Designing a Helical Minibinder Against a Deinococcus Receiver Domain

Target sequence: MSGWKLFVDDERDPAFLVHLRAAGERVDADGPWVVARTQSAAEALIRARGLPDVISFDHDYGPPECGDGHGLARWLVEQDLDGAVDLLQLRYQVHSRNPVGAANIRGVLDGYVAFKRRP

Starting binder sequence: KITSKERYEEIRKVYTLQIIIYIFMKRLFKLMDSGNPKNRKEIRKLIKKIAELMKELIKIKKEIAKEEN

The predicted pose of the binder on its target:
Amino acid sequence: MSGWKLFVDDERDPAFLVHLRAAGERVDADGPWVVARTQSAAEALIRARGLPDVISFDHDYGPPECGDGHGLARWLVEQDLDGAVDLLQLRYQVHSRNPVGAANIRGVLDGYVAFKRRP
Amino acid sequence: KITSKERYEEIRKVYTLQIIIYIFMKRLFKLMDSGNPKNRKEIRKLIKKIAELMKELIKIKKEIAKEEN
Repeated sequence: MSGWKLFVDDERDPAFLVHLRAAGERVDADGPWVVARTQSAAEALIRARGLPDVISFDHDYGPPECGDGHGLARWLVEQDLDGAVDLLQLRYQVHSRNPVGAANIRGVLDGYVAFKRRP
Repeated sequence: KITSKERYEEIRKVYTLQIIIYIFMKRLFKLMDSGNPKNRKEIRKLIKKIAELMKELIKIKKEIAKEEN
């Protein structure tokens, strides 16, 4: 069950996170990472295994049919509304170098979680 | 007077709230279209949640308008 981490990126591998940490960024770089190359692959892994301990998001997954990180974040909100996951348990980070994409991912996830926590 | 960063963050929050409201509305319409009376409790909860989010959106928009004056 839990004890896995999800890295979603169409090109990079989790070694990129080690590089970012060495460069001074505050990221979780320690595995074990499972890699998804598209939005739909990430969704399938979460459906099969439940929510990972950490999701590391890229935003751009190449062609439009491969989705993007903002789409995955919106999908996670839908899963919480359906009762399939509990996003209060979600830990995540964004390794995307696209600042607009990164802001969109954080805005949806942080905004939804903040609303869910209201008494 | 607020900074450019603070104004940007308020505008981002409006955008993000609109996305979340849209997601909630999609689910609400799906439940209403089913016609299943078992969904009535969830429908009522969603309506309340949407109303809360709309109030927050209006509040932030009013604060943005005050900062422009």

The target comes from a Deinococcus cyclic-phosphate processing Receiver domain-containing protein, and the binder is a 69-residue minibinder. The site is mostly helical. One stretch supplies His70, Arg74, Val77, Glu78, Leu81 and Asp82, another supplies Val100, Ala103, Asn104, Gly107, Val108, Gly111, Tyr112 and Phe115, and Arg118 lies in a loop beyond.

The binder's first helix runs along this surface, with Arg12 and Thr16 at one end, the nonpolar Ile19, Ile20, Ile23 and Phe24 in the middle, and Lys26 and Arg27 at the other end. Its second helix meets the target's Phe115 and Arg118. All structures and outcomes here are computed, with binding predicted from the modelled interface and never measured. Each round applies one or more substitutions to the incumbent, the best design so far, and is judged against it.

Round 1. I20H is predicted to bind much worse. The binder's Ile20, in the first helix, packs against the target's Gly111 and Tyr112, whereas the histidine variant yields no reliable model of the complex. Glycine leaves an open patch that a hydrocarbon side chain can cover, and a polar imidazole probably suits it poorly in both shape and chemistry.

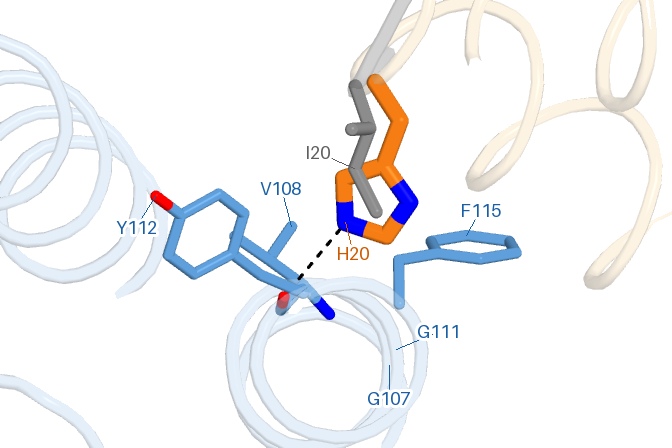
I20H near the target's Gly111 and Tyr112, with the old side chain in gray, the new one in orange and target residues in blue. Here and below, any dashes link polar atoms that lie close in one sampled model; the discussion ignores those that don't recur across predictions.

Round 2. R12M is expected to hurt badly. The binder's Arg12 rests on the target's Ala103 and hydrogen-bonds to that residue's backbone and to Asn104. With methionine, the binder cannot be placed with confidence. Methionine is long and flexible like arginine but has no donor group, which suggests that polar bonding matters at this end of the helix.

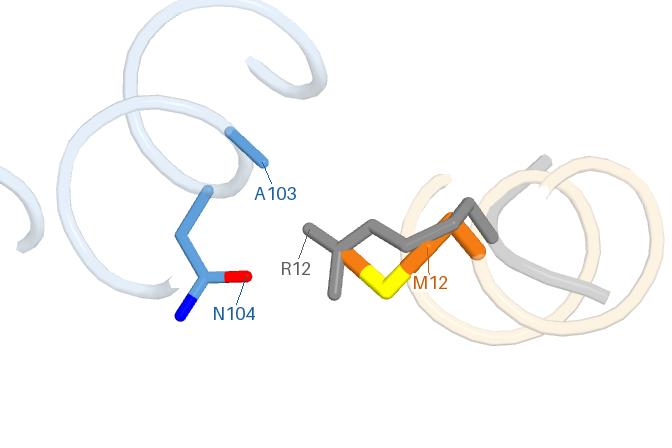
R12M beside the target's Ala103 and Asn104.

Round 3. E42I+E56N is predicted to bind far worse. Both positions lie in the binder's second helix, where Glu42 only grazes the target's Leu81 and Glu56 forms a salt bridge with Arg118. No dependable complex emerges. The pair removes negative charge and introduces residues less inclined to form a helix, but the damage cannot be assigned to either substitution alone.

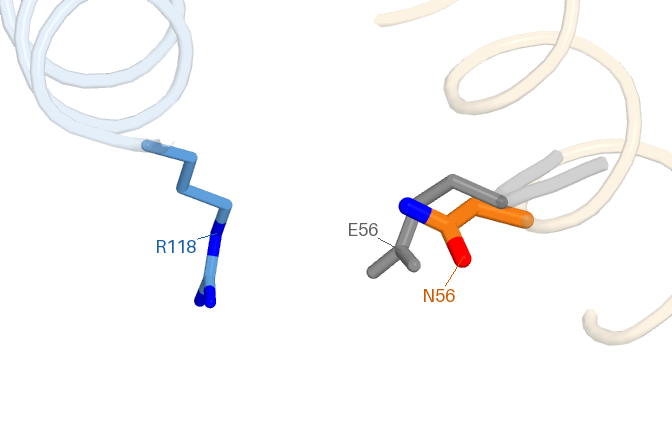
E56N with the target's Arg118.

Round 4. K26Q is expected to hurt greatly. Lys26 of the binder forms a salt bridge with the target's Glu78, and the glutamine variant has no well-defined binding mode. Glutamine can hydrogen-bond to a carboxylate but cannot balance its charge, so the positive charge is probably what this position contributes.

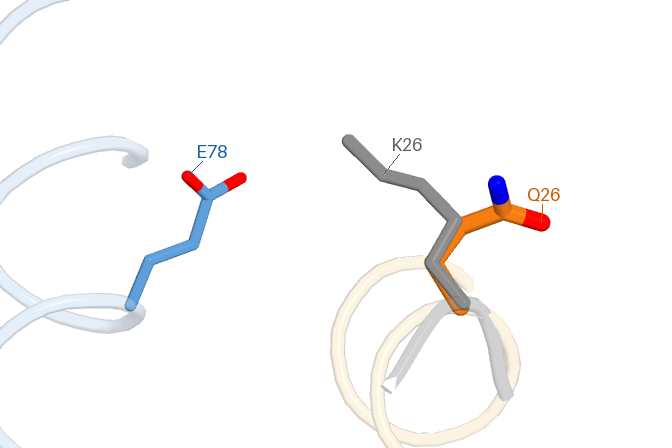
K26Q opposite the target's Glu78.

Round 5. With R12Y, the design is predicted to bind much worse. The arginine's hydrogen bonds to the target's Ala103 and Asn104 give way to a model too uncertain to read. Tyrosine does carry a donor, but its rigid ring may hold the hydroxyl where it cannot reach either partner.

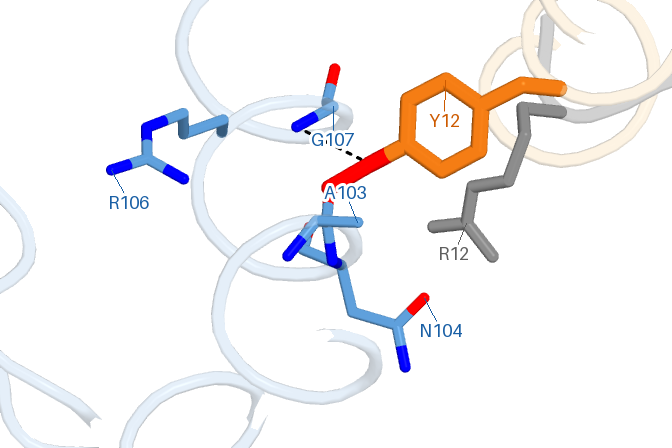
R12Y among the target's Ala103, Asn104, Arg106 and Gly107.

Round 6. K49Y is expected to make little difference. In the binder's second helix, tyrosine lies against the target's Phe115 just as lysine did, while the salt bridge to Arg118 passes from the binder's Glu56 to Glu52. An aromatic partner for Phe115 apparently offers no advantage over the hydrocarbon stem of lysine. The starting design remains the incumbent.

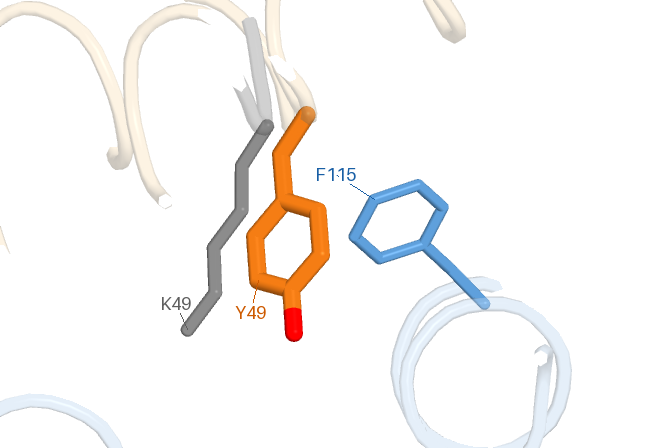
K49Y against the target's Phe115.

Round 7. Y15K is predicted to bind worse. Tyr15, in the binder's first helix, makes only glancing contact with the target's His70 and Asn104, yet the lysine variant cannot be docked reliably. Such light contacts do not explain the loss, although the ring may help to shield the edge of the interface.

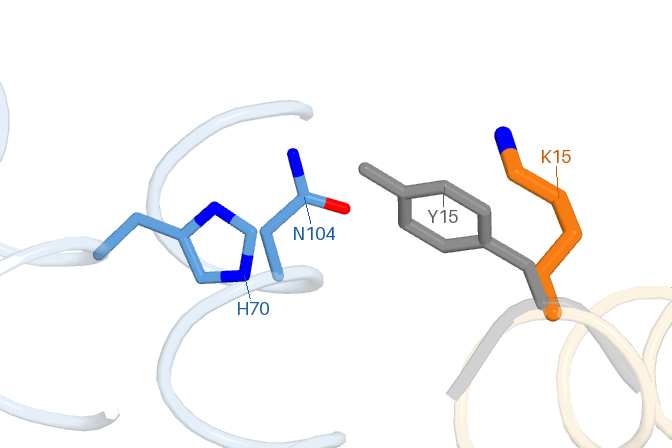
Y15K near the target's His70 and Asn104.

Round 8. I20M is expected to hurt. The isoleucine's packing on the target's Gly111 and Tyr112 is replaced by an uncertain placement of the whole binder. Since methionine is also nonpolar, hydrophobicity alone seems insufficient, and the compact, branched shape of isoleucine may be what fits.

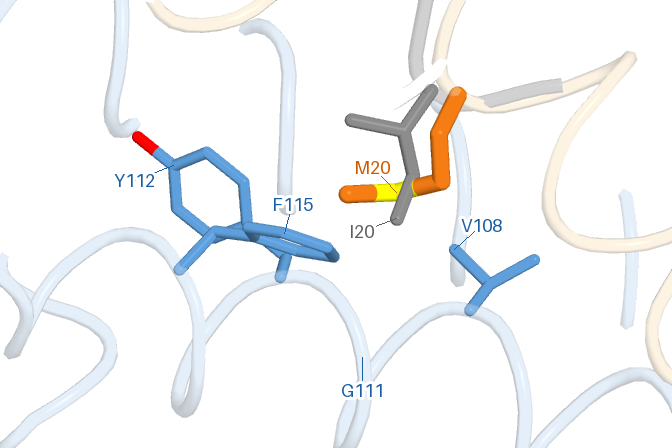
I20M facing the target's Val108, Gly111, Tyr112 and Phe115.

Round 9. T16D is predicted to bind much better. Aspartate sits on the target's Gly107 as threonine did, and nearby the binder's Arg12 gains packing on Asn104 while Ile19 reaches His70. No new salt bridge appears, so the contacts explain the gain only in part. A short acidic side chain may fit the close approach to glycine while steadying Arg12, one helical turn away. This design becomes the incumbent.

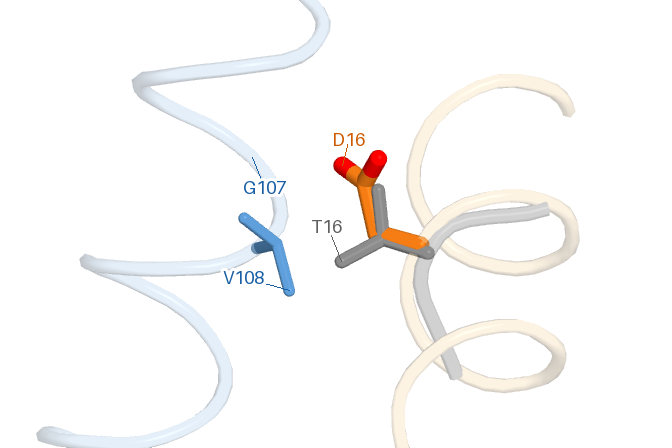
T16D over the target's Gly107 and Val108.

Round 10. R27K is expected to help. The binder's Arg27 packs on the target's Leu81 and Asp82 and forms a salt bridge with the latter. Lysine keeps the bridge and the Leu81 contact, but the packing on Asp82 goes, as does that of the binder's Ile19 on His70. These losses do not account for an improvement, though the smaller charged tip may be easier to accommodate. Lys27 joins Asp16 in the incumbent.

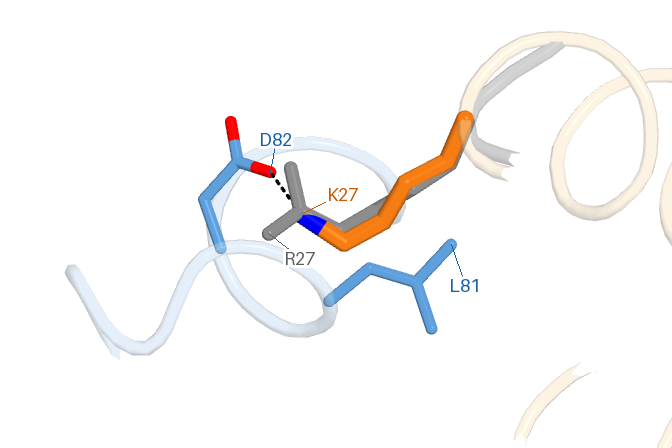
R27K beside the target's Leu81 and Asp82.

Round 11. Y15L+K49I is predicted to bind far worse. The binder's Leu15 loses the light touch that tyrosine had on the target's His70 and Asn104. Ile49 still meets Phe115, but the binder's Glu52 no longer does. Either substitution could be responsible, though the result is consistent with round 7, where replacing Tyr15 was also unfavorable.

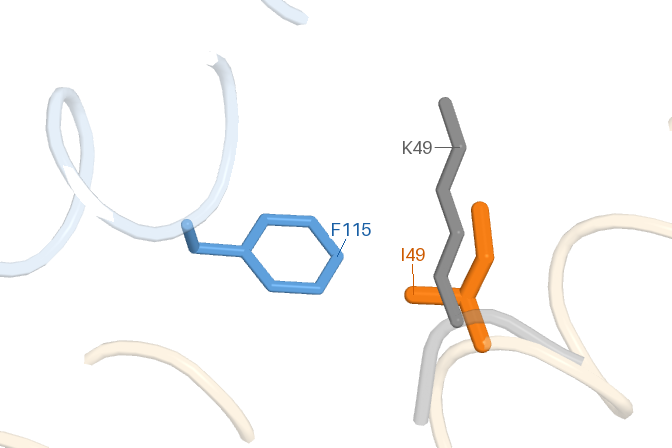
K49I against the target's Phe115.

Round 12. R12Q is predicted to bind about as well as the incumbent, which stands. Glutamine keeps the packing on the target's Ala103 and the hydrogen bond to Asn104, while giving up the backbone bond to Ala103 and the packing on Asn104. The binder's Tyr15 settles onto Asn104, and Ile19 regains His70. A flexible hydrogen-bonding side chain thus seems sufficient without a charge, although methionine and tyrosine were tested in a different background.

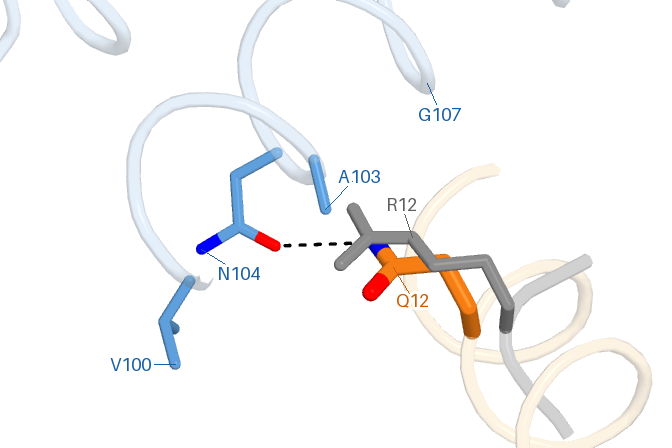
R12Q among the target's Val100, Ala103, Asn104 and Gly107.

Round 13. I19V+K49D is predicted to bind better. In the incumbent, the binder's Ile19 packs only on the target's Arg74, whereas the smaller valine also meets His70 and Val108. Asp49 keeps the contact with Phe115 and adds a salt bridge to Arg118, which now also pairs with the binder's Glu52 in place of Glu56. Closer seating of the first helix and better charge matching on the second are both plausible causes, and this round cannot separate them. Both substitutions are carried forward.

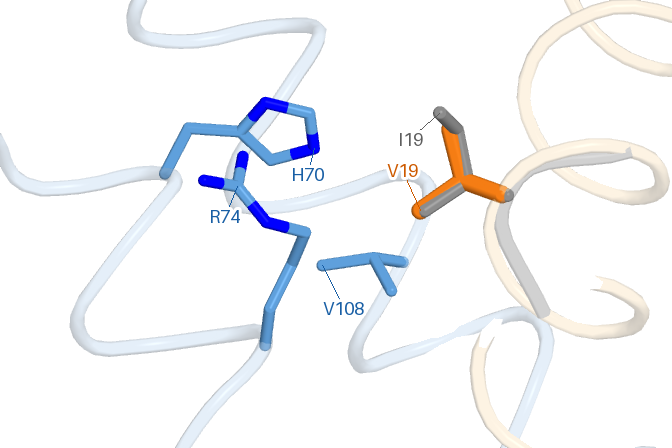
I19V near the target's His70, Arg74 and Val108.

Round 14. I20F is expected to hurt. Phenylalanine retains the target's Gly111 and Tyr112 and extends to Val108, but the binder's Val19 loses His70 and Val108, and Glu52 leaves Phe115. The ring appears to gain its own contact at the expense of others, perhaps by propping the binder away from the surface. Like histidine and methionine, it seems a poorer fit than isoleucine.

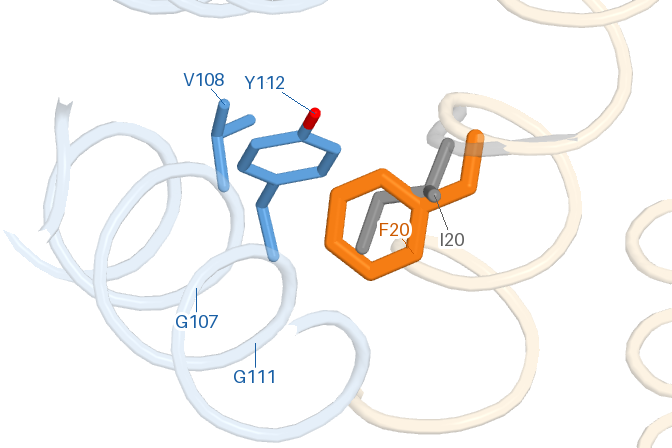
I20F facing the target's Gly107, Val108, Gly111 and Tyr112.

Round 15. D16R is predicted to bind much worse. Arginine still lies on the target's Gly107, but the binder's Arg12 loses both its hydrogen bond and its packing with Asn104, and Val19 loses His70. A long, positive side chain probably crowds or repels Arg12. Aspartate, threonine and arginine rank in that order here, which fits a preference for small size and negative charge.

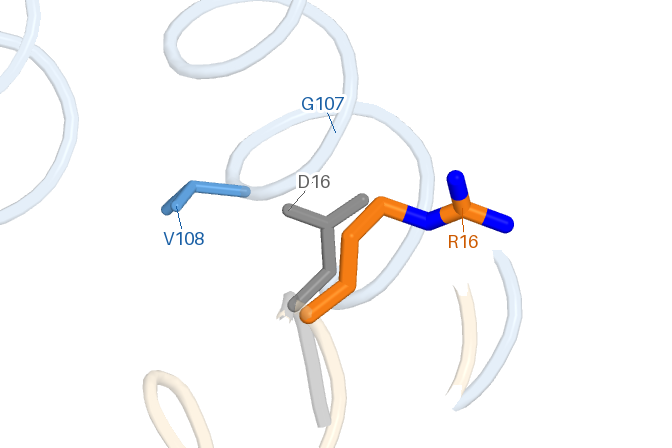
D16R over the target's Gly107 and Val108.

Round 16. K45Q is expected to be neutral and is not retained. Lys45, in the binder's second helix, has no persistent contact with the target, and glutamine merely brushes Arg118. The position seems too peripheral for the loss of its charge to matter.

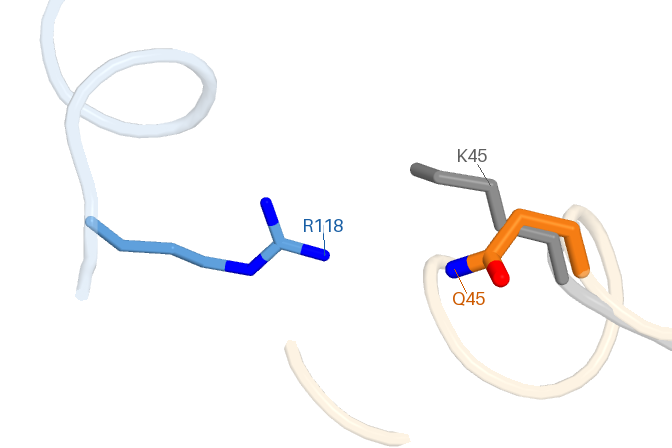
K45Q near the target's Arg118.

Round 17. R12Q, now in the incumbent carrying Val19 and Asp49, again leaves predicted binding essentially unchanged. Like arginine, glutamine packs on the target's Ala103 and hydrogen-bonds to Asn104. The binder's Tyr15 takes over the packing on Asn104, while Val19 loses Val108. The repeat supports the view that the hydrogen bond matters more than the charge. Arg12 stays.

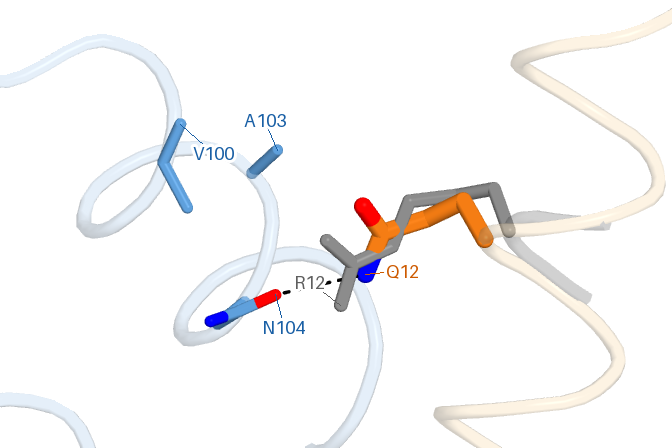
R12Q beside the target's Val100, Ala103 and Asn104.

Round 18. I23L is expected neither to help nor to hurt. Leucine covers the same target residues as the binder's Ile23, namely Arg74, Val77 and Glu78, and the binder's Lys26 adds packing on Glu78. This surface, formed by a valine and the stems of charged side chains, apparently accepts either branching pattern. The incumbent is kept.

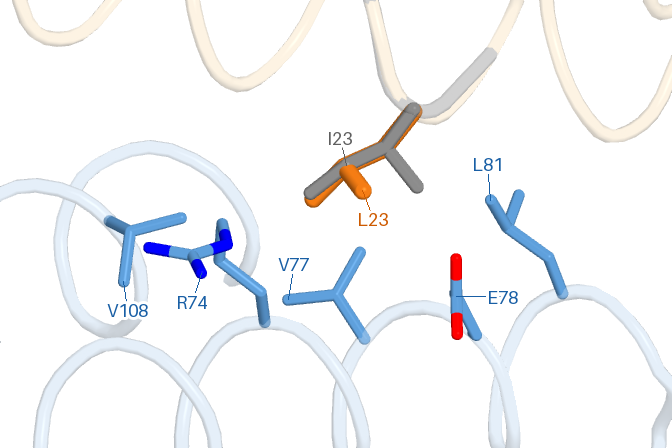
I23L against the target's Arg74, Val77, Glu78 and Leu81.

Round 19. Y22E is predicted to bind about the same and is not adopted. Neither tyrosine nor glutamate makes lasting contact with the target from this position in the binder's first helix, which probably explains why so large a chemical change has so little effect.

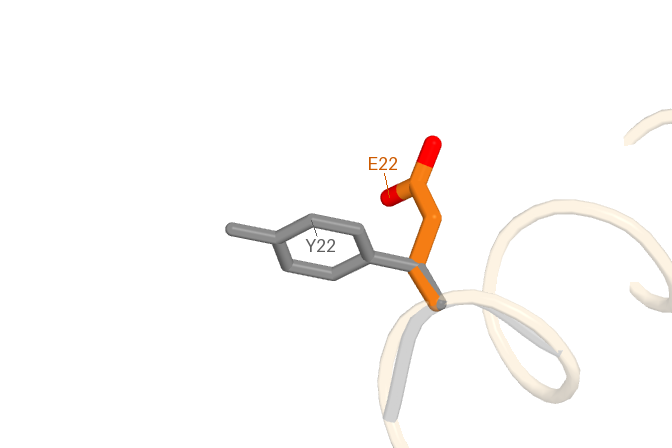
Y22E, with no target residue close enough to be drawn.

The best design overall is the incumbent from round 13, which carries T16D+I19V+R27K+K49D. Its modelled interface is confident, and it is predicted to bind much better than the starting design.

Final binder sequence: KITSKERYEEIRKVYDLQVIIYIFMKKLFKLMDSGNPKNRKEIRKLIKDIAELMKELIKIKKEIAKEEN

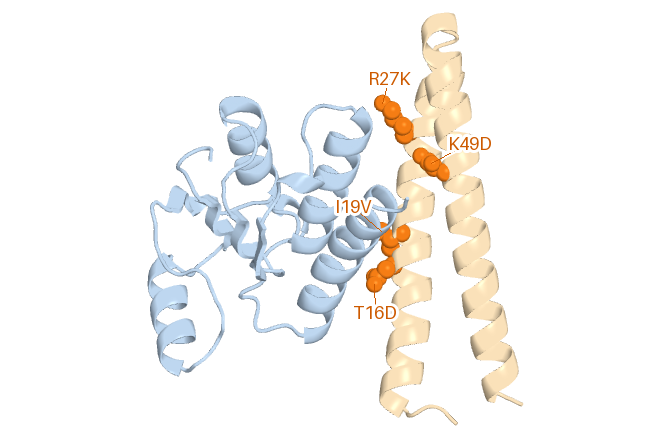
The final complex, with the target in pale blue, the binder in pale orange and the side chains that differ from the start as orange spheres.

For this target, the predictions favor a helix with a closely fitted nonpolar center and polar ends. Binder position 20 is best served by isoleucine over the target's Gly111 and Tyr112. Position 23 takes isoleucine or leucine, and valine at 19 fits among His70, Arg74 and Val108. The binder's Phe24 covers Leu81, Tyr112 and Phe115, and its Leu53 also meets Phe115, though neither was varied.

At one end, the predictions favor aspartate at binder position 16, the largest single gain, together with arginine or glutamine at 12 to hydrogen-bond with the target's Asn104, and tyrosine at 15 against His70. At the other, they favor lysines at 26 and 27 opposite the target's Glu78 and Asp82. On the second helix, acidic residues at 49 and 52 complement the target's Arg118, although Asp49 was only tested together with Val19. Positions 22 and 45 appear tolerant.

The substitutions to avoid, on these predictions, are polar, flexible or bulky replacements for the binder's Ile20, methionine or tyrosine at 12, lysine at 15, arginine at 16 and loss of the charge at 26. The pairs E42I+E56N and Y15L+K49I are also expected to hurt badly.